The site examined here, on the ribosomal RNA small subunit methyltransferase Nep1 from Caldivirga, posed a problem of mixed chemistry. Acidic side chains, serines and arginines lay beside a small nonpolar patch, so a binder had to bury hydrophobic surface without leaving polar groups unpartnered. The binder was a nanobody, numbered sequentially along its chain, as was the target. All structures and binding effects were computational predictions, and nothing was measured experimentally.

Target sequence: MPLMLKLILVDAALEPIPPELRNDKGIVKTARRLGRDPIYMPLDKALHFKAMSKLKGKESRGRPDIVHKFLLDSLNSLLAKRGMLTVYIHTVTGRVIEVAPGERPPQNYFNFLGLMEQLFKHGSVPPSGKWLLRFMDVSISELVESMNESLIILLERDGEPIKVTELARLIIKNGGAVVMIGGMPKGSSEVARALARRVFSLANGESLTTSHVVNSLIISIESELGLI

Starting nanobody: QVQLQESGGGLVQAGGSLRLSCAASGSAIRDNLTGWYRQAPGKEREFVATILRSGKINYADSVKGRFTISRDNAKNTVYLQMNSLKPEDTAVYYCAVFASIRDGYFTERLYWGQGTQVTVSS

Modelled complex:
């Protein structure tokens, strides 16, 4: 039985400029300077810090860099190259993004932002034909429950402690899993927590970056399979 | 806002049966993923069964073959038929609705009922 890991970044800080900021003078000026559309430009804390001071929940928003790193880490793995990994992004606006098997995002962050702008504008990249990224018309709960996996895991700091090597062996023995990774600094996704059958912590309550969690899990599985 | 009311809990001997009901306001059961969860004393709330809007059903391994989830969309009610009950099934059972707001987004809110006690004596 081939292993299939289904990896979901939940509540990802990826969204276009929210409506309440679209007419902000700083936002419009920055979009014009960069040749971007202020409707579909990704909200990015590095570019929009001043305008974001007015946003609710600003501390968990405008971090497309985390999504970019997540995609680079996961899609460049041996698991991805061997067809043992599928990747999804669930955004703070509730949208679900599906990533085509065997595809990778641009290495350059600025090009990645351009790709996200096209995704927001058209619903898929490319806008027609064979897609690399597309929105799905599902909620996170519909996605997870439709995957029909017996092992559904949420990784977050407040979960049951587990060593990553033990988690890797559990996933391998099961023949795969749904693994949701929460990148939120405070609180957990109540929805993701309810969907999970198991909630684990890799660092016994200590905070880890999303990139460290993803790489630790993927590398541990690759090592247990003898791929590295 | 979704309001949920569970009923049908009680005391039953091992090997017995109970049927739980969860009535919801509006069309919440018809339109959304719904399910049953349970929490035993000193334990975390755990998944029991879900039913998607499409009718697809998932069960926890511990209840598979003994419990049946179903719904009546006309009554906006979800049910849990519990057969061959064991003492380890003793818990407060909660109805849950994953309500999705479709206004250009797929944001979900999770609503819980107040719970109904199920006690299985040996």
């Amino acid at each position: 039985m081939p292993l299939m890991l289904k990896l979901i970044l939940v509540d990802a800080a990826l969204e276009p400029i929210p409506p309440e900021l679209r007419n902000d003078k700083g936002i419009v000026k920055t979009a014009r300077r960069l040749g971007r559309d202020p409707i579909y430009m990704p909200l990015d804390k590095a570019l929009h810090f001043k305008a974001m001071s007015k946003l609710k929940g600003k501390e968990s928003r405008g971090r497309p860099d985390i999504v970019h790193k997540f995609l680079l880490d996961s899609l460049n793995s041996l698991l991805a190259k061997r067809g043992m990994l599928t990747v999804y992004i669930h955004t703070v606006t509730g949208r679900v993004i599906e990533v085509a098997p065997g595809e990778r995002p641009p290495q350059n962050y600025f090009n990645f932002l351009g790709l996200m702008e096209q995704l927001f504008k058209h619903g898929s990249v490319p806008p027609s034909g064979k897609w690399l990224l597309r929105f799905m018309d599902v909620s996170i709960s519909e996605l997870v429950e439709s995957m029909n996996e017996s092992l559904i895991i949420l990784l977050e700091r407040d979960g049951e402690p587990i060593k990553v090597t033990e988690l890797a062996r559990l996933i391998i023995k099961n023949g795969g899993a749904v693994v949701m990774i929460g990148g939120m600094p405070k609180g957990s996704s109540e929805v993701a927590r309810a969907l999970a059958r198991r909630v684990f912590s890799l660092a016994n309550g200590e905070s880890l970056t999303t990139s460290h969690v993803v790489n630790s899990l993927i590398i541990s599985i690759e090592s247990e399979l003898g791929l590295i | 806002q979704v309001q949920l009311q569970e009923s049908g809990g009680g005391l039953v001997q091992a090997g017995g049966s109970l049927r739980l009901s969860c009535a919801a306001s509006g069309s919440a059961i018809r339109d959304n993923l719904t399910g049953w969860y349970r929490q035993a004393p000193g334990k975390e709330r755990e998944f029991v069964a879900t039913i998607l809007r499409s009718g697809k059903i998932n069960y926890a391994d511990s209840v598979k073959g003994r419990f049946t989830i179903s719904r009546d969309n006309a009554k906006n009610t979800v049910y849990l038929q519990m057969n061959s009950l064991k003492p380890e099934d003793t818990a407060v059972y909660y109805c849950a609705v994953f309500a999705s707001i479709r206004d250009g987004y797929f944001t979900e809110r999770l609503y819980w009922g107040q719970g109904t006690q199920v006690t299985v004596s040996s």

In the starting model, CDR2 lay against target Glu145, while CDR3 spanned target Thr93 to Arg95, Asp137 to Ser141, and the patch of Val191, Ala194 and Leu195. Each mutant was made from the running best and compared with it.

## Mutant 1: position 50

Glutamate in place of Thr50, in CDR2, left predicted affinity about the same. The threonine had hydrogen-bonded to target Glu145, whereas the glutamate formed a salt bridge with target Arg197. Binder Arg53 gained contacts with Ser141 and Glu145 as binder Leu33 lost them. These exchanges apparently balanced, and the starting design remained the running best.

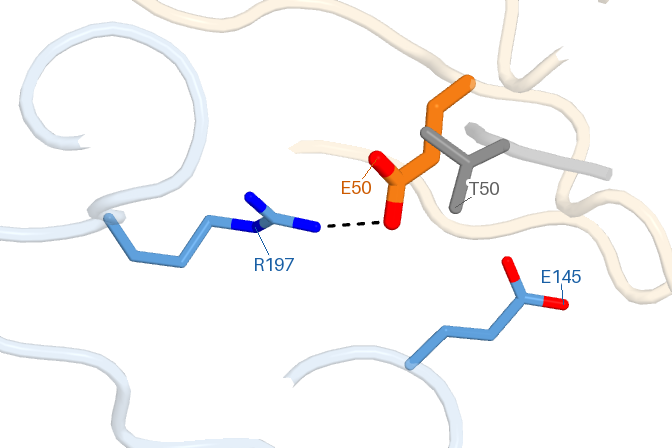
Glutamate (orange) in place of Thr50 (gray), with target Glu145 and Arg197 (blue). Dashes in these pictures mark polar contacts in a single prediction; some don't hold up in repeat predictions, and the text doesn't count them.

## Mutant 2: position 106

With proline in place of Phe106, in CDR3, the nanobody was predicted to bind better. Phenylalanine had spread across target Gly94, Arg95 and Asp137 to Ser139; proline touched only Asp137 and Val138. Elsewhere, binder Arg53 formed a salt bridge with Glu145 and binder Asn58 hydrogen-bonded to Arg197, while binder Leu33 and Thr50 lost their hold on Glu145. A compact residue that restricts the backbone may have allowed better polar pairing across the interface. This mutant became the running best.

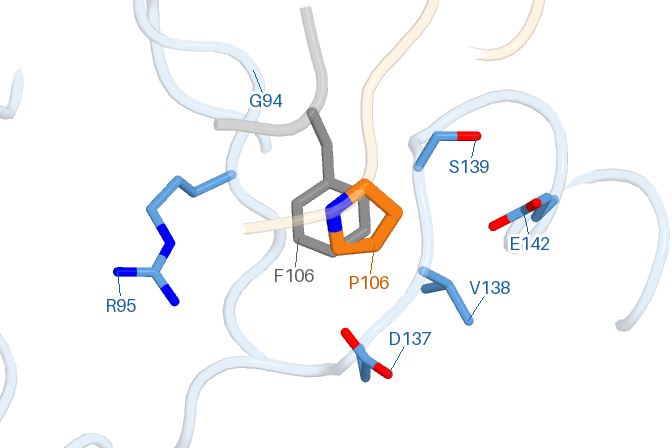
Proline in place of Phe106, with target Gly94, Arg95 and Asp137 to Ser139.

## Mutant 3: position 106

Tyrosine in place of Pro106 underperformed in silico. The ring rested on target Gly94 and Arg95 and hydrogen-bonded to Asp137, but the binder's Arg53 salt bridge and Asn58 hydrogen bond disappeared, and its Leu33 and Thr50 contacts returned. This reversal suggested that an aromatic residue here favored the earlier arrangement. Proline was retained.

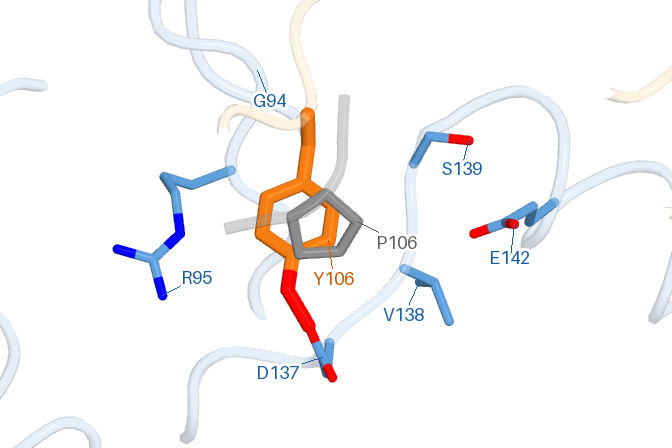
Tyrosine in place of Pro106, with target Gly94, Arg95, Asp137 and Val138.

## Mutant 4: positions 54 and 108

Histidine in place of Ser54, together with methionine in place of Glu108, gave much lower predicted affinity. No reliable bound structure emerged. In the running best, the backbone of Ser54 (CDR2) had hydrogen-bonded to target Glu145, and Glu108 (CDR3) to target Ser139 and Ser141. Methionine cannot reproduce a carboxylate's hydrogen bonds, a plausible cause, although the substitutions were not separated. Neither was kept.

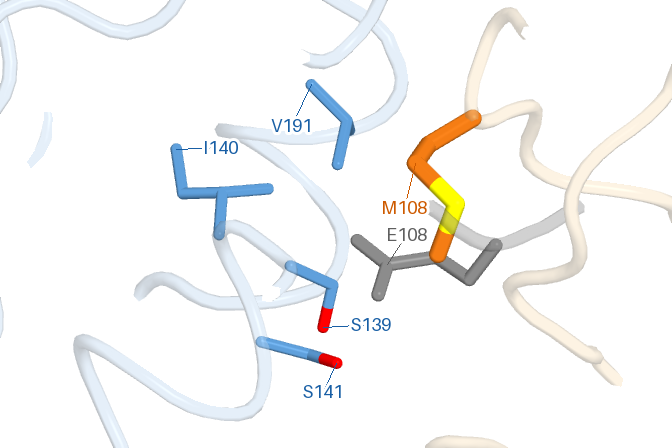
Methionine in place of Glu108, with target Ser139, Ile140, Ser141 and Val191.

## Mutant 5: position 98

The mutant carrying leucine in place of Phe98, in CDR3, was predicted to bind worse. Phenylalanine had lain against target Ala194 and Leu195, and leucine met Val191 and Leu195 instead. Binder Ser54 gained a hydrogen bond to Glu145, but Arg53 lost its salt bridge there. Since leucine still suited the nonpolar patch, the lost charge pair may have mattered more. Phenylalanine stayed.

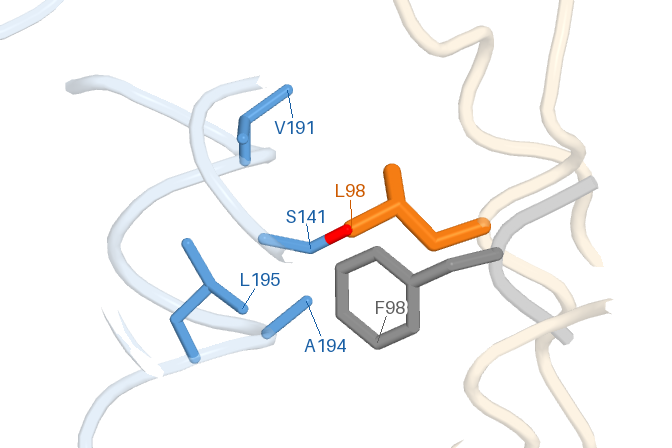
Leucine in place of Phe98, with target Val191, Ala194 and Leu195.

## Mutant 6: positions 102 and 107

Predicted affinity was far lower with alanine in place of Arg102 and tyrosine in place of Thr107, both in CDR3. Alanine gave up the arginine's salt bridge with target Asp137. Tyrosine settled against target Thr93 and Gly94, where threonine had only grazed Gly94 and Ser139. Hydrogen bonds from binder Asn58 to Arg197 and binder Tyr105 to the Thr93 backbone were also lost. The added packing apparently did not offset the polar losses, and both substitutions were dropped, their separate effects unknown.

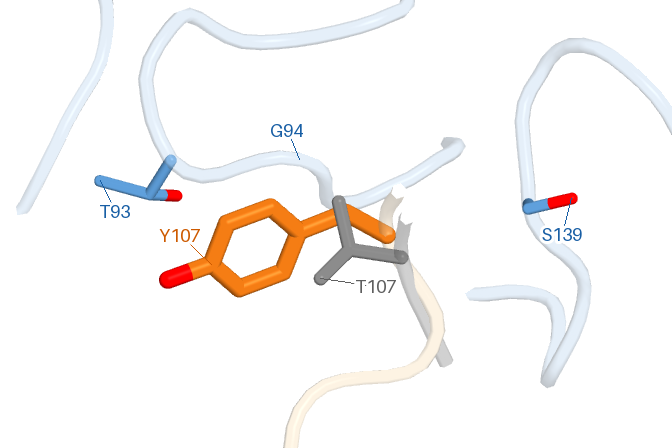
Tyrosine in place of Thr107, with target Thr93, Gly94 and Ser139.

## Mutant 7: position 110

Methionine in place of Leu110, in CDR3, made no appreciable difference in silico. It kept leucine's contact with target Glu190 but not with Ala194. Binder Tyr37 also left Ala194, while binder Leu33 gained contact with Ala194 and Leu195. Nonpolar packing seemed merely redistributed, and leucine was retained.

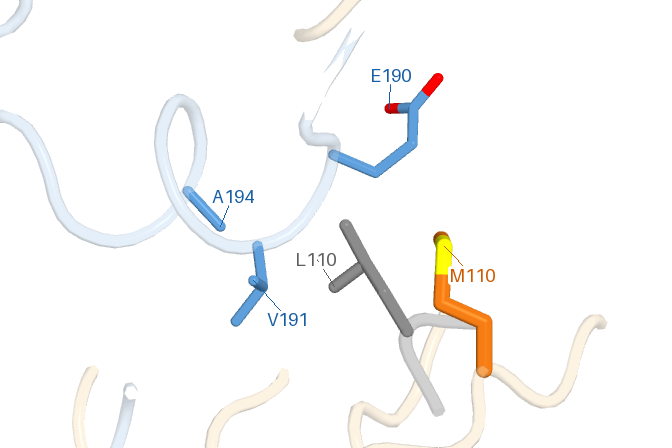
Methionine in place of Leu110, with target Glu190, Val191 and Ala194.

## Mutant 8: position 33

Histidine in place of Leu33, in CDR1, underperformed by a wide margin in silico. Leucine had only brushed target Ser141 and Leu195, yet the mutant could not be placed on the target with confidence. Such light contacts did not explain the result; a rigid, polar ring may have fitted poorly beside the nonpolar patch. The running best was unchanged.

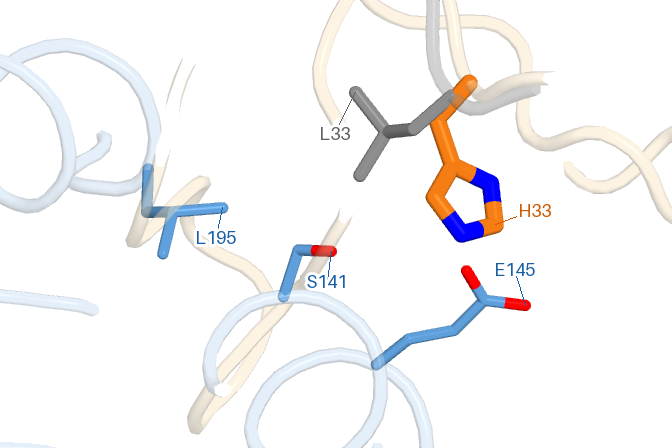
Histidine in place of Leu33, laid onto the earlier design's pose, with target Ser141, Glu145 and Leu195.

## Mutant 9: position 100

Valine in place of Ser100, in CDR3, raised predicted affinity. Serine had made no persistent target contact, whereas valine packed against target Ser139 and Glu142. Binder Arg102 moved its salt bridge from Asp137 to Glu142, and binder Phe98 and Arg53 added packing on Val191 and Glu145, respectively. The branched side chain probably filled unused space, since even polar residues offer carbon surface to pack against. This mutant became the running best.

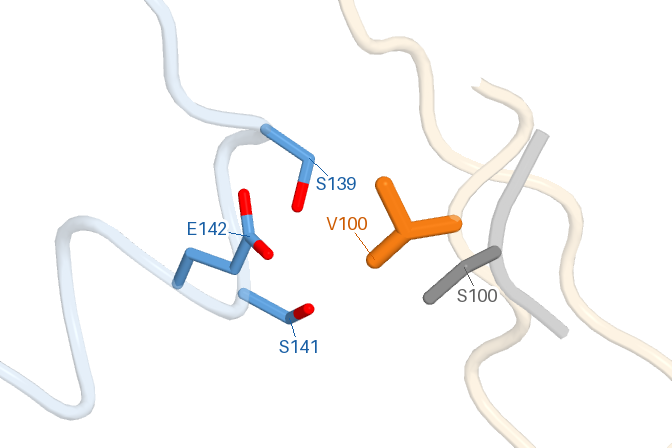
Valine in place of Ser100, with target Ser139, Ser141 and Glu142.

## Mutant 10: positions 52 and 106

Combining valine in place of Leu52 with arginine in place of Pro106 lowered predicted affinity. Valine, in CDR2, preserved leucine's contact with target Glu145. Arginine formed a salt bridge with target Asp137 and a backbone hydrogen bond with Thr93, but brought its positive charge close to Arg95. The binder shifted, and its Arg53 lost a hydrogen bond to Ser141. The Leu33 and Thr50 contacts seen with aromatic residues at 106 returned, again implicating bulk there, although valine could have contributed. Neither substitution was kept.

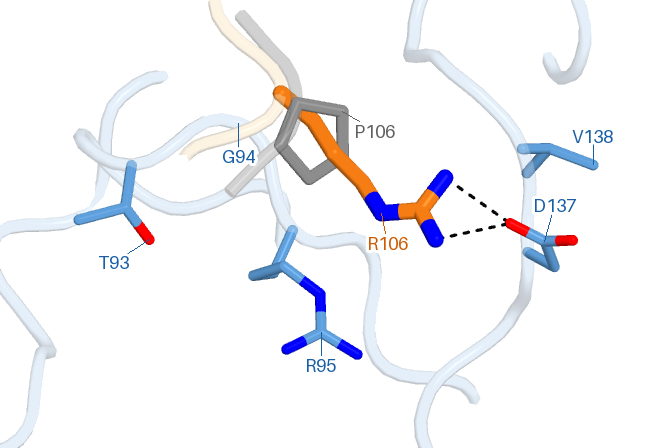
Arginine in place of Pro106, with the old binder laid onto the new pose and target Thr93, Arg95 and Asp137 drawn.

## Mutant 11: positions 53 and 59

A CDR2 mutant with tryptophan in place of Arg53 and glutamate in place of Tyr59 was predicted to bind worse. Tryptophan still packed against and hydrogen-bonded to target Glu145, but lacked arginine's salt bridge and its hydrogen bond to Ser141. Binder Tyr37 also lost contact with Ala194. Neither residue at 59 engaged the target steadily, making the loss of arginine the likelier, though unproven, cause. The running best stood.

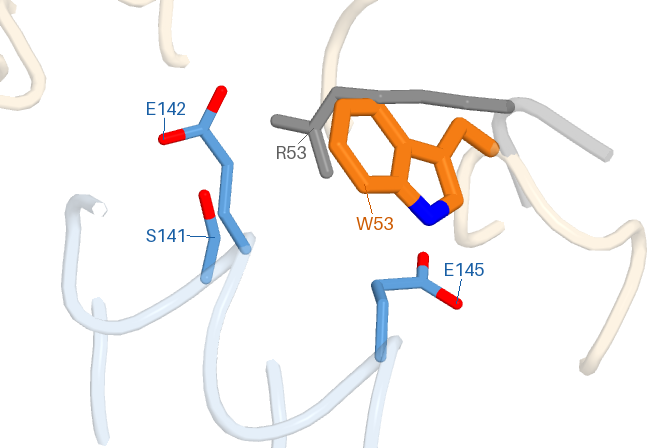
Tryptophan in place of Arg53, with target Ser141, Glu142 and Glu145.

## Mutant 12: positions 98 and 108

Isoleucine in place of Phe98, paired with aspartate in place of Glu108, outperformed the running best in silico. Isoleucine touched only target Leu195, where phenylalanine had also reached Ser141, Val191 and Ala194. Aspartate kept glutamate's hydrogen bonds to target Ser139 and Ser141 and added one to the Ile140 backbone. The shorter acid may have fitted the start of this helix more closely, where exposed backbone NH groups favor a carboxylate. Unlike the leucine mutant at 98, this one retained the Arg53 salt bridge. Credit could not be divided, and both substitutions entered the running best.

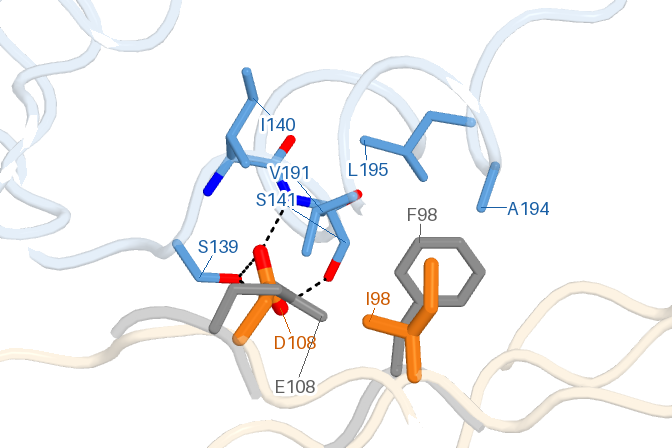
Aspartate in place of Glu108 and isoleucine in place of Phe98, with target Ser139 to Ser141, Val191, Ala194 and Leu195.

## Mutant 13: position 105

With histidine in place of Tyr105, in CDR3, predicted affinity was essentially unchanged. Tyrosine had hydrogen-bonded to target Thr93 and covered Thr93 to Arg95. Histidine hydrogen-bonded to and lay against Arg95 alone, while binder Pro106 gained contact with Ser139. The two arrangements appeared interchangeable, and tyrosine was kept.

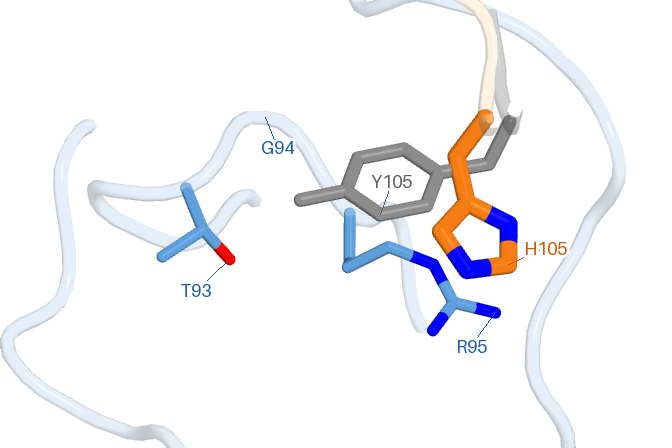
Histidine in place of Tyr105, with target Thr93, Gly94 and Arg95.

## Mutant 14: position 105

Glycine in place of Tyr105 performed about as well as the running best in silico. It lost the tyrosine's contacts except for a faint touch on target Arg95, while binder Pro106 picked up Arg95 and Ser139, and Val100 regained Ser139. Either these neighbors compensated or the ring had contributed little. The substitution was not carried forward.

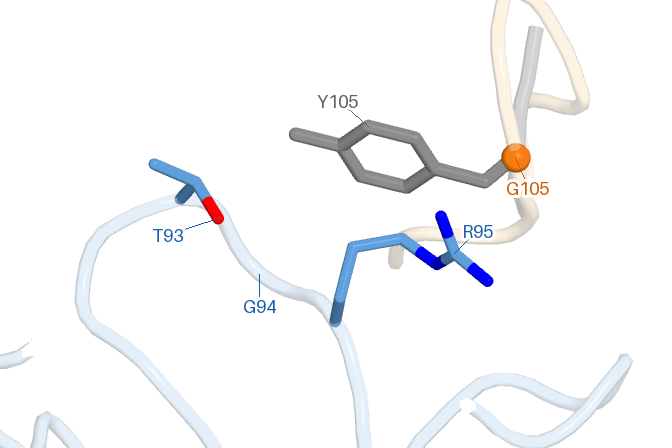
Glycine in place of Tyr105, with target Thr93, Gly94 and Arg95.

## Mutant 15: positions 54 and 108

Tyrosine in place of Ser54 and tryptophan in place of Asp108 produced a mutant predicted to bind far worse. No dependable pose was found. The Ser54 backbone had bonded to target Glu145, and tryptophan could hardly replace aspartate's hydrogen bonds to target Ser139, Ile140 and Ser141. As in mutant 4, removal of the acid coincided with enlargement at 54, so either could have been responsible. Both substitutions were discarded.

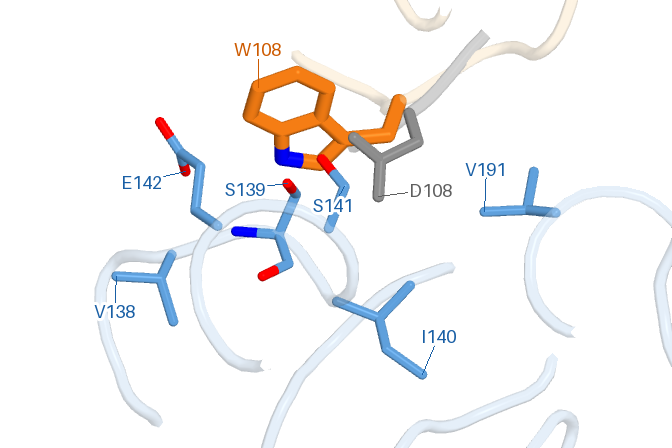
Tryptophan in place of Asp108, laid onto the earlier design's pose, with target Val138 to Glu142 and Val191.

## The resulting design

Mutant 12 was the best overall, carrying Ile98, Val100, Pro106 and Asp108, all in CDR3. It was predicted to bind far better than the starting nanobody, and its interface was modelled with confidence.

Final sequence: QVQLQESGGGLVQAGGSLRLSCAASGSAIRDNLTGWYRQAPGKEREFVATILRSGKINYADSVKGRFTISRDNAKNTVYLQMNSLKPEDTAVYYCAVIAVIRDGYPTDRLYWGQGTQVTVSS

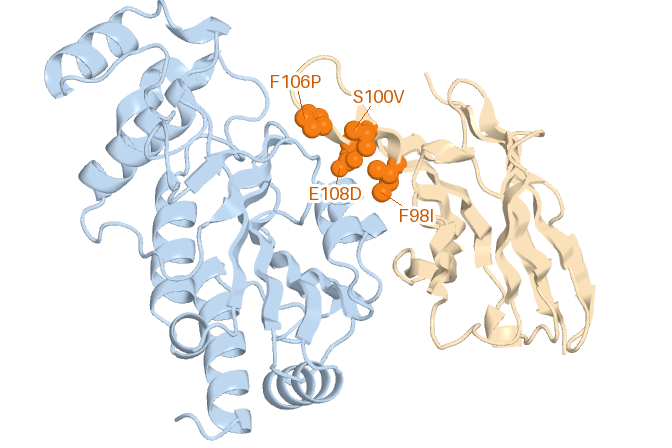
The final complex, with the target pale blue, the binder pale orange and side chains that differ from the start as orange spheres.

## What the predictions favored

The predictions favored a polar core: an acid at binder position 108 facing target Ser139 to Ser141, with Arg53 and Arg102 pairing with target Glu145 and Glu142. Around it, they favored valine at 100 against Glu142, proline at 106 against Asp137 and Val138, and nonpolar residues at 98 and 110 over Val191, Ala194 and Leu195. Isoleucine at 98 was supported only together with aspartate at 108. Binder Tyr37, Phe47 and Asn58 completed the interface at target Ala194 and Arg197, while position 105 tolerated wide variation.

The predictions disfavored large side chains at 106, histidine at 33, leucine at 98, and paired substitutions that removed either arginine or combined loss of the acid at 108 with a ring at 54. Against this target, preserving charge pairs and hydrogen bonds generally appeared more valuable than adding bulk.